Nanobody recognition of a bacterial HEPN domain-containing protein

The target is a bacterial HEPN domain-containing protein, possibly a single domain of a longer chain. The site considered here is formed mainly by helices and their neighbouring loops, and the binder is a nanobody (VHH).

Target sequence: MSENLEKVLQGCFHSKNGRPNLQVVLSNTKNVKQHIDKAHGNLRAMKLMYENDLFDWTVICGYYAMYHAVLAALYKIGIRATAHYCAIAAFKEFYVKRGRVEPKYAIYIKRAKQLEQKYAEFLDKAQENRVIEQYGVEVVTNDDAGWIIEDAKDFVLKIEEVLAE

Starting nanobody: EVQLVESGGGLVQAGGSLRLSCAASGFTISRYDNTWYRQAPGKEREWVAAILKSGKANYADSVKGRFTISRDNSKNTVYLQMNSLKPEDTAVYYCNVFILEIGGYAKWYWGQGTQVTVSS

Backbone model:
């Protein structure tokens, strides 16, 4: 696992075209605050979507709340991320594998990303194969939306605690 | 040139203790997080402990209460005190530092490893 993570991060920090997905930058308190604010905005949107039975959007907002918290955490230690996969890998390495946060937070964002990706793949297949007419089924259930609300709230709060230290 | 050199490994009976050292050159250890990993035969390398540049120490659940990570800035050396050793602790132990370079290049530096063998 650690060897695979290191190889992923090496690829993320290196780019053949000169635009890597992970960049070493000077730490910037404005970028940290901006991303924390976006995380909270997504938490508020998540609650509104859930209250209106928009469970697909609940999951999307929950994931983006956690993702922006990751971006804030990375900016705090001087890393700018422009690809989701690379940002999550960097979070695992520099926060989870440094013991700054518990391993469950890597699980939270991984599960949320997998569910968000499942929805994106469903839409691609529906567009290509006109599957929507045949399969008009809900992609995200109420149960799926319920657990991401708890995960996203816990995640953003934990990141804020770590950033305040 | 950045280098990390581990020492202090060896053969020890279960319940015993060892102190590993990671002597660093080419950088100042207190400016970076310093990490110990281990790798048992046939297994993936696993995280053991970290001492953050702030001085805070963090541990994997499997070693909490038995291992202590520390550093001596005057000797530019990181230590791993391993007490109450178990056969499951048998592995090659590596120290590691990640150094962020301005310009977008990141570099992991690994020591050569030191063997720890815990006999029943």
């Amino acid at each position: 696992m650690s060897e695979n993570l290191e190889k992923v991060l090496q690829g993320c920090f290196h780019s053949k075209n000169g635009r890597p997905n992970l960049q070493v930058v000077l730490s910037n308190t404005k970028n940290v605050k901006q991303h924390i604010d976006k995380a909270h905005g997504n938490l508020r949107a998540m609650k509104l979507m859930y209250e209106n039975d928009l469970f697909d959007w609940t999951v999307i907002c929950g994931y983006y709340a956690m993702y922006h918290a990751v971006l804030a955490a990375l900016y705090k230690i001087g890393i700018r991320a422009t690809a989701h996969y690379c940002a999550i890998a960097a979070f695992k390495e520099f926060y989870v594998k440094r013991g700054r946060v518990e391993p469950k937070y890597a699980i939270y964002i991984k599960r949320a990303k997998q569910l968000e990706q499942k929805y994106a793949e469903f839409l691609d297949k529906a567009q290509e194969n006109r599957v929507i007419e045949q399969y008009g089924v809900e992609v995200v259930t109420n149960d799926d939306a319920g657990w991401i609300i708890e995960d996203a709230k816990d995640f953003v709060l934990k990141i804020e605690e770590v950033l305040a230290e | 040139e950045v280098q990390l050199v581990e020492s202090g490994g060896g053969l020890v009976q279960a319940g015993g203790s060892l102190r590993l050292s990671c002597a660093a050159s080419g950088f100042t250890i207190s400016r970076y997080d310093n990490t110990w990993y281990r790798q048992a035969p046939g297994k993936e390398r696993e995280w053991v402990a970290a001492i953050l540049k702030s001085g805070k120490a963090n541990y994997a659940d499997s070693v909490k209460g038995r291992f202590t990570i520390s550093r001596d800035n005057s000797k530019n050396t990181v230590y791993l005190q391993m007490n109450s050793l178990k056969p499951e602790d048998t592995a090659v132990y590596y120290c590691n530092v990640f150094i962020l370079e301005i310009g977008g290049y990141a570099k992991w530096y690994w020591g050569q490893g030191t063997q720890v063998t815990v006999s029943s």

Residues are numbered sequentially along each chain, not by an antibody scheme. Every structure and verdict here comes from computational prediction rather than measurement.

The site has a basic stretch, target Lys97, Arg98 and Arg100, which meets the nanobody's CDR1 and CDR2 loops and framework Trp47. It also has a hydrophobic region, including target Phe13, Val24 and Phe94, which meets CDR3. Each variant is made from and compared with the template, meaning the best design so far, beginning with the starting nanobody.

1. The first variant combines p.Phe98Tyr, p.Leu100Gly and p.Gly104Asn in CDR3. In the template, Phe98 lies against target Phe13 and Phe94, Leu100 meets target Val24, and Gly104 grazes target Phe13. Carrying these substitutions, the binder forms a predicted interaction far weaker than the template's, and they are discarded. No reliable binding arrangement emerges. Removing the leucine side chain or adding a hydroxyl among hydrophobic groups could be costly, but the effects cannot be separated.

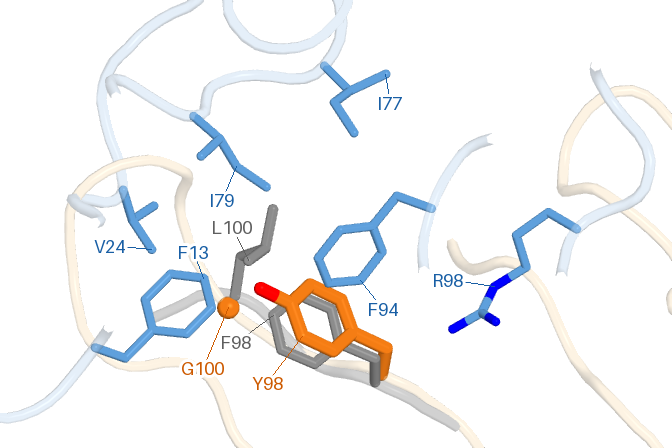
Substitutions p.Phe98Tyr and p.Leu100Gly are laid onto the template's pose near target Phe13, Val24 and Phe94, with old side chains gray, new ones orange and target residues blue. Throughout, dashed lines are the polar contacts of just the one model drawn; the text follows the consensus of the predictions, so the two can differ.

2. The substitution p.Ala106Tyr enlarges a CDR3 residue that rests on target Phe13. The binder with this change is predicted to roughly match the template, which keeps its alanine. The tyrosine still touches target Phe13 and also reaches Val24. There appears to be room for a ring here, although the added contact brings no evident benefit.

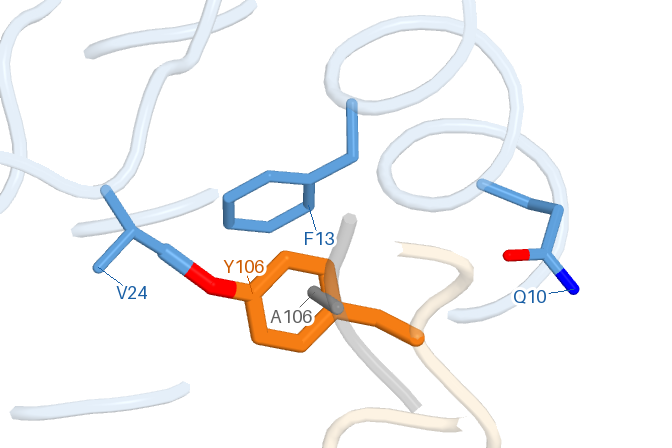
Substitution p.Ala106Tyr is shown with target Gln10, Phe13 and Val24.

3. With p.Phe98Glu, a carboxylate replaces the CDR3 ring that contacts target Phe13 and Phe94. Predicted affinity holds at about the same level, and the template is unchanged. The glutamate lies against target Glu93 and Phe94 and forms a salt bridge with target Arg98. That attraction may offset both the lost aromatic contact and repulsion from Glu93. The position evidently does not require a ring.

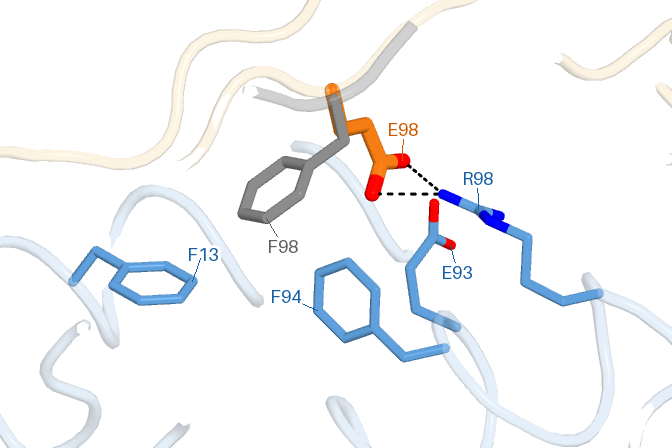
Substitution p.Phe98Glu is shown among target Phe13, Glu93, Phe94 and Arg98.

4. This variant joins p.Leu52Trp in CDR2 with p.Phe98Tyr and p.Leu100Tyr in CDR3. Binder Leu52 touches target Arg100, Phe98 touches target Phe13 and Phe94, and Leu100 touches target Val24. Placed in the template, the set seems strongly unfavorable to predicted binding and is not kept. The complex cannot be modelled with confidence. All the substitutions add bulk, so crowding is plausible, though none can be singled out.

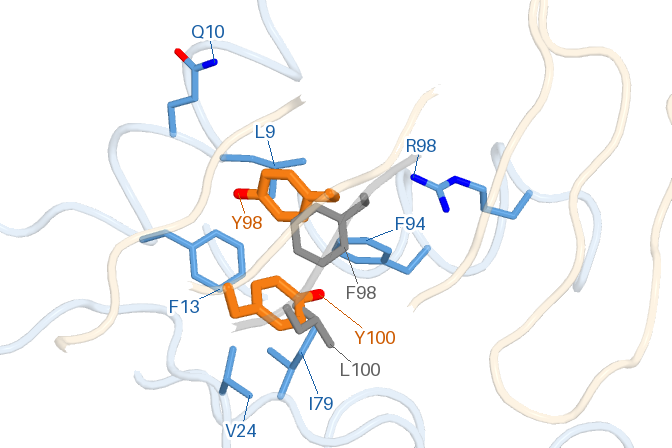
Substitutions p.Phe98Tyr and p.Leu100Tyr are shown near target Phe13, Val24, Ile79 and Phe94.

5. The substitution p.Leu52Glu puts an acid in CDR2, where leucine lies against target Arg100. Carrying it, the binder forms a weaker predicted interaction than the template does, so leucine stays. The glutamate preserves the contact with Arg100 and adds a salt bridge to it. A likely explanation is that the ion pair does not repay the cost of drawing a carboxylate partly out of water, particularly as binder Asp33 already pairs with this arginine.

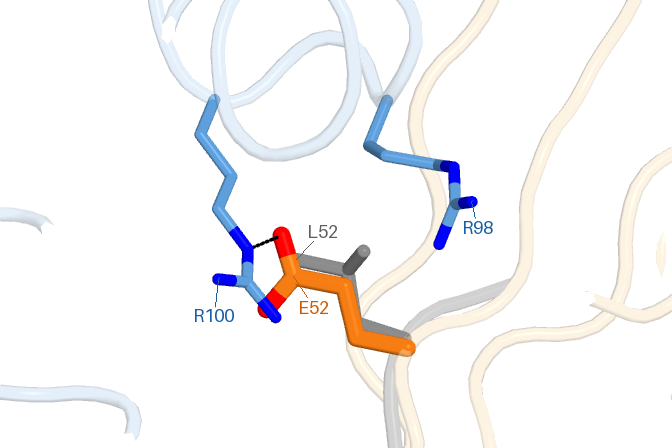
Substitution p.Leu52Glu is shown beside target Arg98 and Arg100.

6. Here CDR3 receives p.Glu101Lys, p.Gly104Asn and p.Tyr105Ser. Binder Glu101 and Gly104 only brush target Val24 and Phe13, respectively, while Tyr105 rests on target His14. The binder with these substitutions is predicted to outbind the template by a wide margin and becomes the new template. Asn104 hydrogen-bonds to the backbone of target Phe13 and Leu22, whereas Lys101 and Ser105 make no persistent contact with the target. The amide may help anchor the loop, but the charge reversal or the removal of the tyrosine could matter as much.

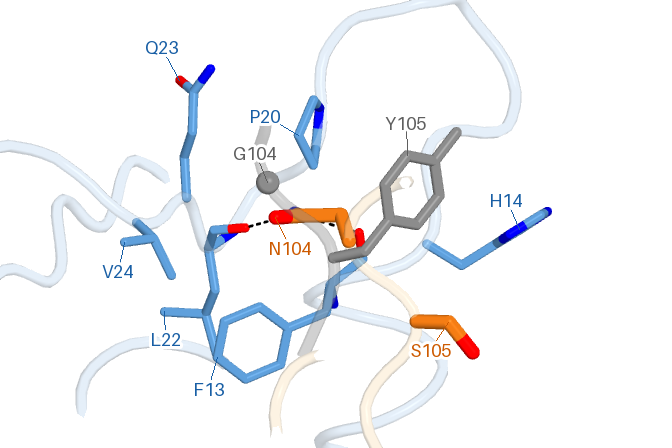
Substitutions p.Gly104Asn and p.Tyr105Ser are shown with target Phe13, His14, Leu22 and Val24.

7. This variant carries p.Asn58Thr, p.Phe98Tyr and p.Leu100Phe. Binder Asn58, in CDR2, hydrogen-bonds to the backbone of target Arg98 and touches Gly99. Binder Phe98 contacts target Phe13 and Phe94, and Leu100 now contacts target Phe13 as well as Val24. As a result of the substitutions, predicted affinity falls sharply, and the template stands. No dependable pose is found. Loss of the backbone hydrogen bond and crowding beneath CDR3 are both possible causes.

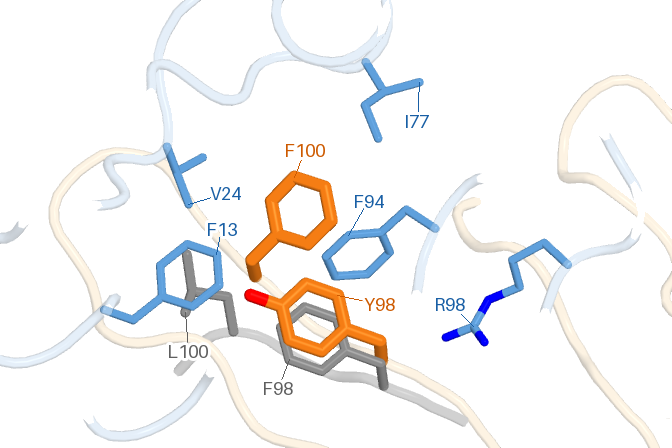
Substitutions p.Phe98Tyr and p.Leu100Phe are shown near target Phe13, Val24 and Phe94.

8. The single substitution p.Asn58Ser shortens the CDR2 residue that bonds to the backbone of target Arg98 and lies against Gly99. In the template, it appears highly unfavorable to predicted binding, and asparagine is retained. Serine still touches Gly99, but the hydrogen bond is gone. Its hydroxyl probably cannot reach as far as the amide, which suggests that polarity alone is insufficient here.

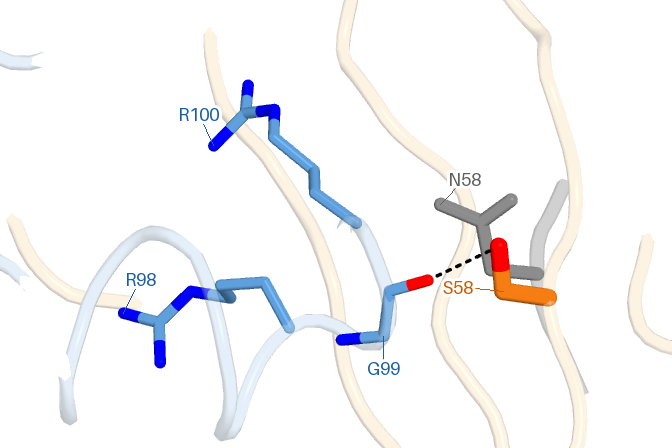
Substitution p.Asn58Ser is shown with target Arg98, Gly99 and Arg100.

9. The substitutions p.Phe98Met, p.Leu100Gly and p.Ala106Leu redistribute bulk within CDR3. Each original residue touches target Phe13, and they also meet target Phe94, Val24 and Gln10, respectively. Carrying the set, the binder forms a much weaker computed interaction than the template, which remains in place. Its position on the target is uncertain. As in variant 1, glycine removes a hydrophobic side chain and may loosen the loop, but it is again accompanied by other changes.

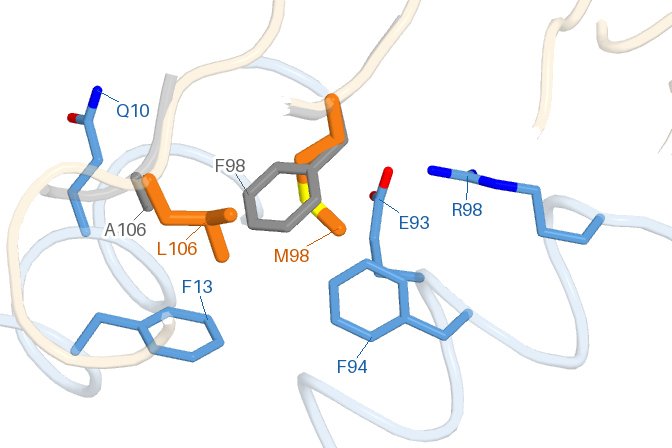
Substitutions p.Phe98Met and p.Ala106Leu are laid onto the template's pose near target Gln10, Phe13 and Phe94.

10. This variant combines p.Lys56Asn, p.Phe98Glu and p.Asn104Phe. In the template, CDR2 Lys56 forms a salt bridge with target Glu165, Phe98 meets target Phe13 and Phe94, and Asn104 bonds to the backbone of target Phe13 and Leu22. The binder with these changes is predicted to underperform the template severely and is set aside. It has no trustworthy modelled complex. Because p.Phe98Glu alone is tolerated in the starting design, suspicion falls on removal of the lysine charge or the Asn104 amide, although the glutamate may behave differently in this template.

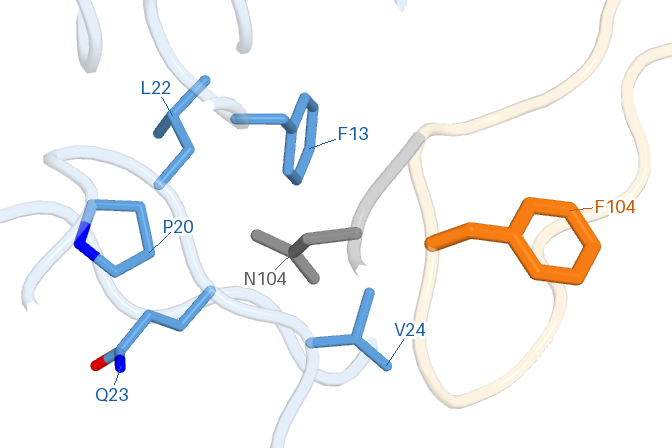
Substitution p.Asn104Phe is shown with target Phe13, Pro20, Leu22 and Val24.

11. With p.Asn58Gln, the residue that engages the target backbone at Arg98 and touches Gly99 keeps its amide and gains a methylene. As a result, predicted affinity decreases greatly, and the substitution is dropped. The model offers no reliable contacts to inspect. Taken with the serine variant, this suggests that the position depends on side-chain length as well as hydrogen-bonding chemistry.

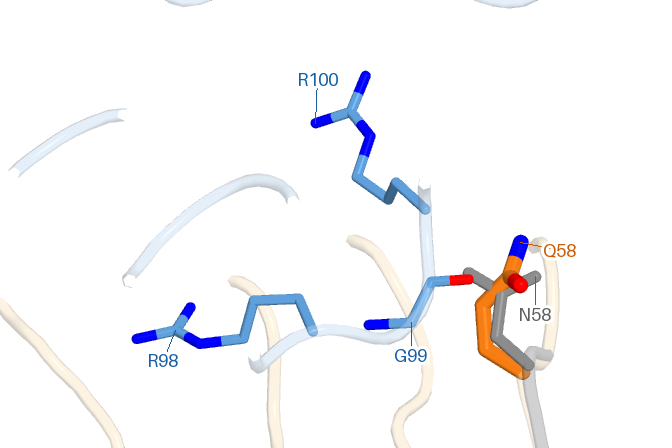
Substitution p.Asn58Gln is shown beside target Arg98, Gly99 and Arg100.

12. The substitutions p.Asn58Trp, p.Phe98Val and p.Trp108Lys span CDR2 and CDR3. Binder Asn58 engages target Arg98 and Gly99, and Phe98 meets target Phe13 and Phe94. Binder Trp108 lies across target Glu6, Leu9, Gln10 and Glu93, hydrogen-bonding to the last. Together, the changes seem very unfavorable to predicted binding, and the template is kept. No convincing pose results. Lysine might complement the nearby acids, but it lacks the broad face of an indole, and replacing Asn58 could itself account for the loss.

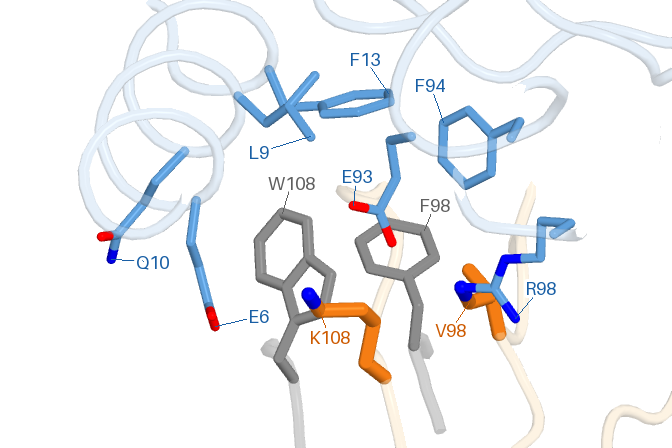
Substitutions p.Trp108Lys and p.Phe98Val are shown with target Glu6, Leu9, Gln10, Glu93 and Phe94.

13. On its own, p.Phe98Val puts a small branched side chain in place of the ring touching target Phe13 and Phe94. Carrying it, the binder forms a stronger predicted interaction than the template and takes its place. Val98 keeps only the contact with Phe94. Binder Leu100 exchanges its contact with target Phe13 for one with Phe94, Ile102 gains a contact with target Leu26, and Asn104 loses its hydrogen bond to the backbone of target Phe13. The smaller residue may let CDR3 settle more favorably on the hydrophobic surface. The loss in variant 12 therefore probably stems from the accompanying substitutions.

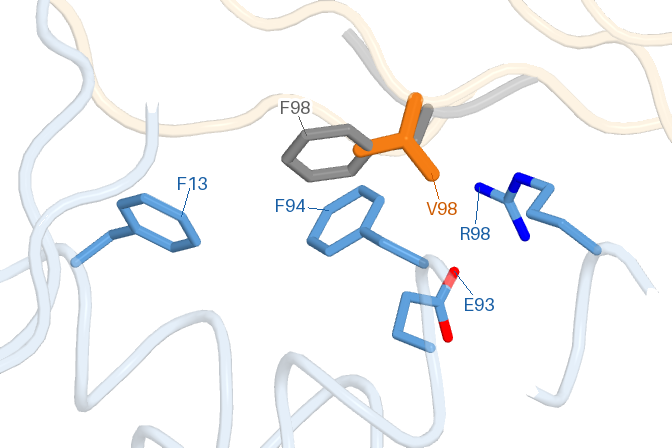
Substitution p.Phe98Val is shown among target Phe13, Glu93, Phe94 and Arg98.

14. The substitution p.Asn58Pro places a cyclic residue where asparagine bonds to the backbone of target Arg98 and touches Gly99. The binder with proline is predicted to fall far short of the template and is not carried forward. Contact with Gly99 survives, but the hydrogen bond disappears, and binder Thr35 no longer touches target Arg98. Proline cannot donate a hydrogen bond, and its constrained backbone may also disturb the surrounding fit.

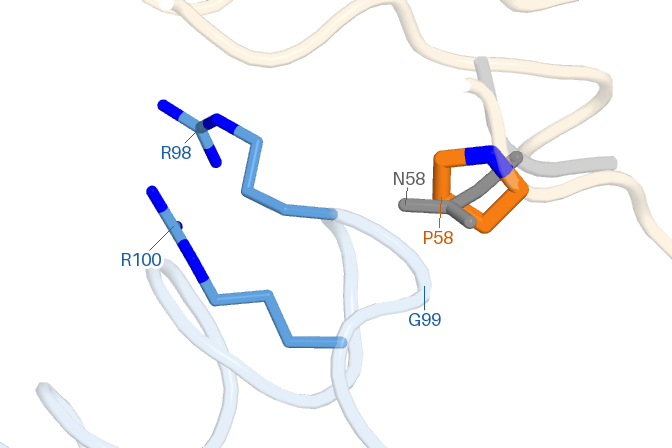
Substitution p.Asn58Pro is shown with target Arg98, Gly99 and Arg100.

15. In CDR1, p.Asp33Gly removes a side chain that lies against target Arg98 and forms salt bridges with both Arg98 and Arg100. As a result, computed affinity drops steeply, so aspartate stays. The binder can no longer be placed with confidence. The likeliest cause is loss of the countercharge for these arginines, although added flexibility may contribute.

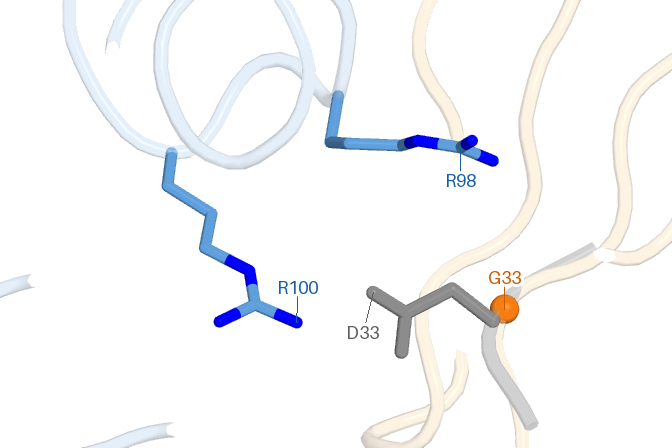
Substitution p.Asp33Gly is shown beside target Arg98 and Arg100.

16. This variant joins p.Asn58Ser, p.Leu100Ile and p.Trp108Lys. Binder Asn58 engages target Arg98 and Gly99, and Leu100 now rests on target Val24, Ile79 and Phe94. Binder Trp108 covers target Glu6, Leu9, Gln10, Phe13 and Glu93, with a hydrogen bond to Glu93. Placed in the template, the combination appears strongly unfavorable to predicted binding and is discarded. Its bound geometry is unresolved. The serine is already very costly in variant 8, so the result says little about the other substitutions individually.

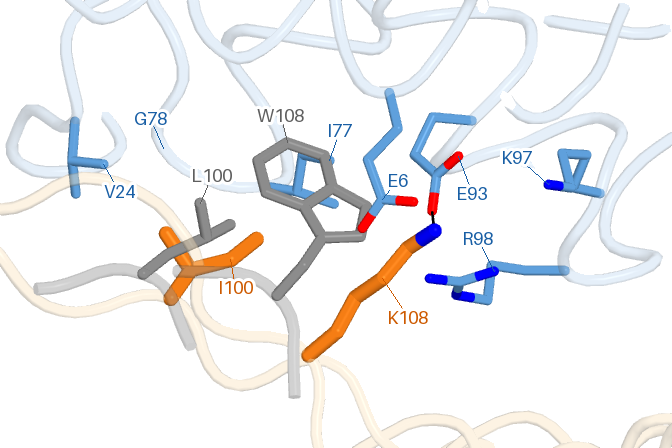
Substitutions p.Trp108Lys and p.Leu100Ile are shown with target Glu6, Val24, Ile77 and Glu93.

17. The substitution p.Ala106Gly removes the CDR3 methyl group next to target Phe13. Carrying it, the binder forms a predicted interaction about equal to that of the template, which is retained. Glycine makes only a glancing contact with Phe13. Since tyrosine in the starting design is also roughly neutral, packing at this position probably contributes little.

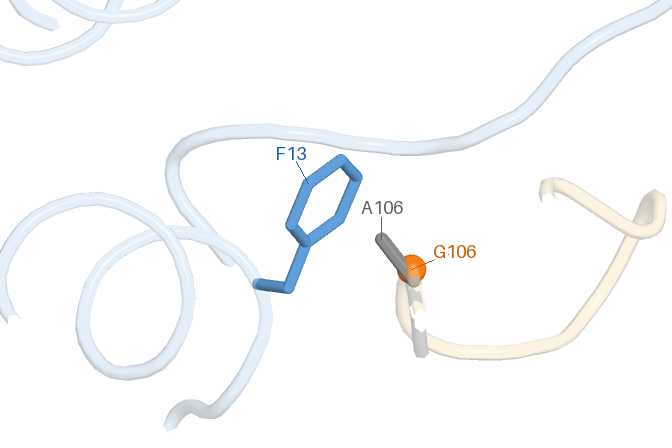
Substitution p.Ala106Gly is shown beside target Phe13.

The best design overall is variant 13, which carries p.Phe98Val, p.Glu101Lys, p.Gly104Asn and p.Tyr105Ser. It is predicted to bind far better than the starting nanobody, and its interface is modelled with confidence.

Final nanobody: EVQLVESGGGLVQAGGSLRLSCAASGFTISRYDNTWYRQAPGKEREWVAAILKSGKANYADSVKGRFTISRDNSKNTVYLQMNSLKPEDTAVYYCNVVILKIGNSAKWYWGQGTQVTVSS

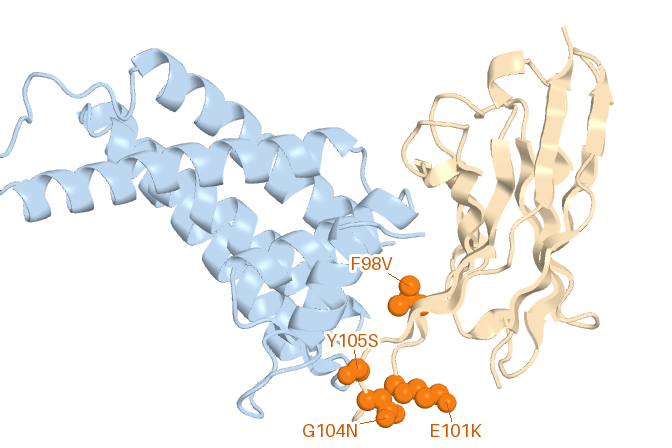
The whole final complex is shown with the target pale blue, the binder pale orange and the side chains that differ from the start as orange spheres.

At the target's basic stretch, the predictions favor an acidic side chain at binder position 33, paired with target Arg98 and Arg100, and an asparagine at position 58, bonded to the backbone of target Arg98. Single substitutions support these preferences most directly. Leucine is preferred to glutamate at binder position 52, despite the salt bridge that glutamate offers. Binder Trp47 against target Lys97 to Gly99, and binder Lys56 paired with target Glu165, also belong to the modelled interface, though neither is tested alone.

Over the hydrophobic region, the predictions favor moderately sized aliphatic residues in CDR3: Val98 against target Phe94, Leu100 against target Val24, Ile79 and Phe94, and Ile102 against target Val25 and Leu26. Of these, only the valine's benefit is isolated. Binder Trp108 supplies a broad aromatic face and a hydrogen bond to target Glu93, while framework Trp110 bonds to target Glu6. Binder Lys101, Asn104 and Ser105 are favored as a group, although the final contacts do not explain their advantage. Position 106 tolerates both smaller and larger residues.

The predictions argue against removing the binder's Asp33 or replacing its Asn58, even with a close chemical relative. They also counsel caution with its Leu100 and Trp108 and with tyrosine at position 98, since every combination that includes such a change fares far worse. An added contact or salt bridge is not enough in itself, and the predictions favor keeping the polar anchors intact while refining the fit of CDR3.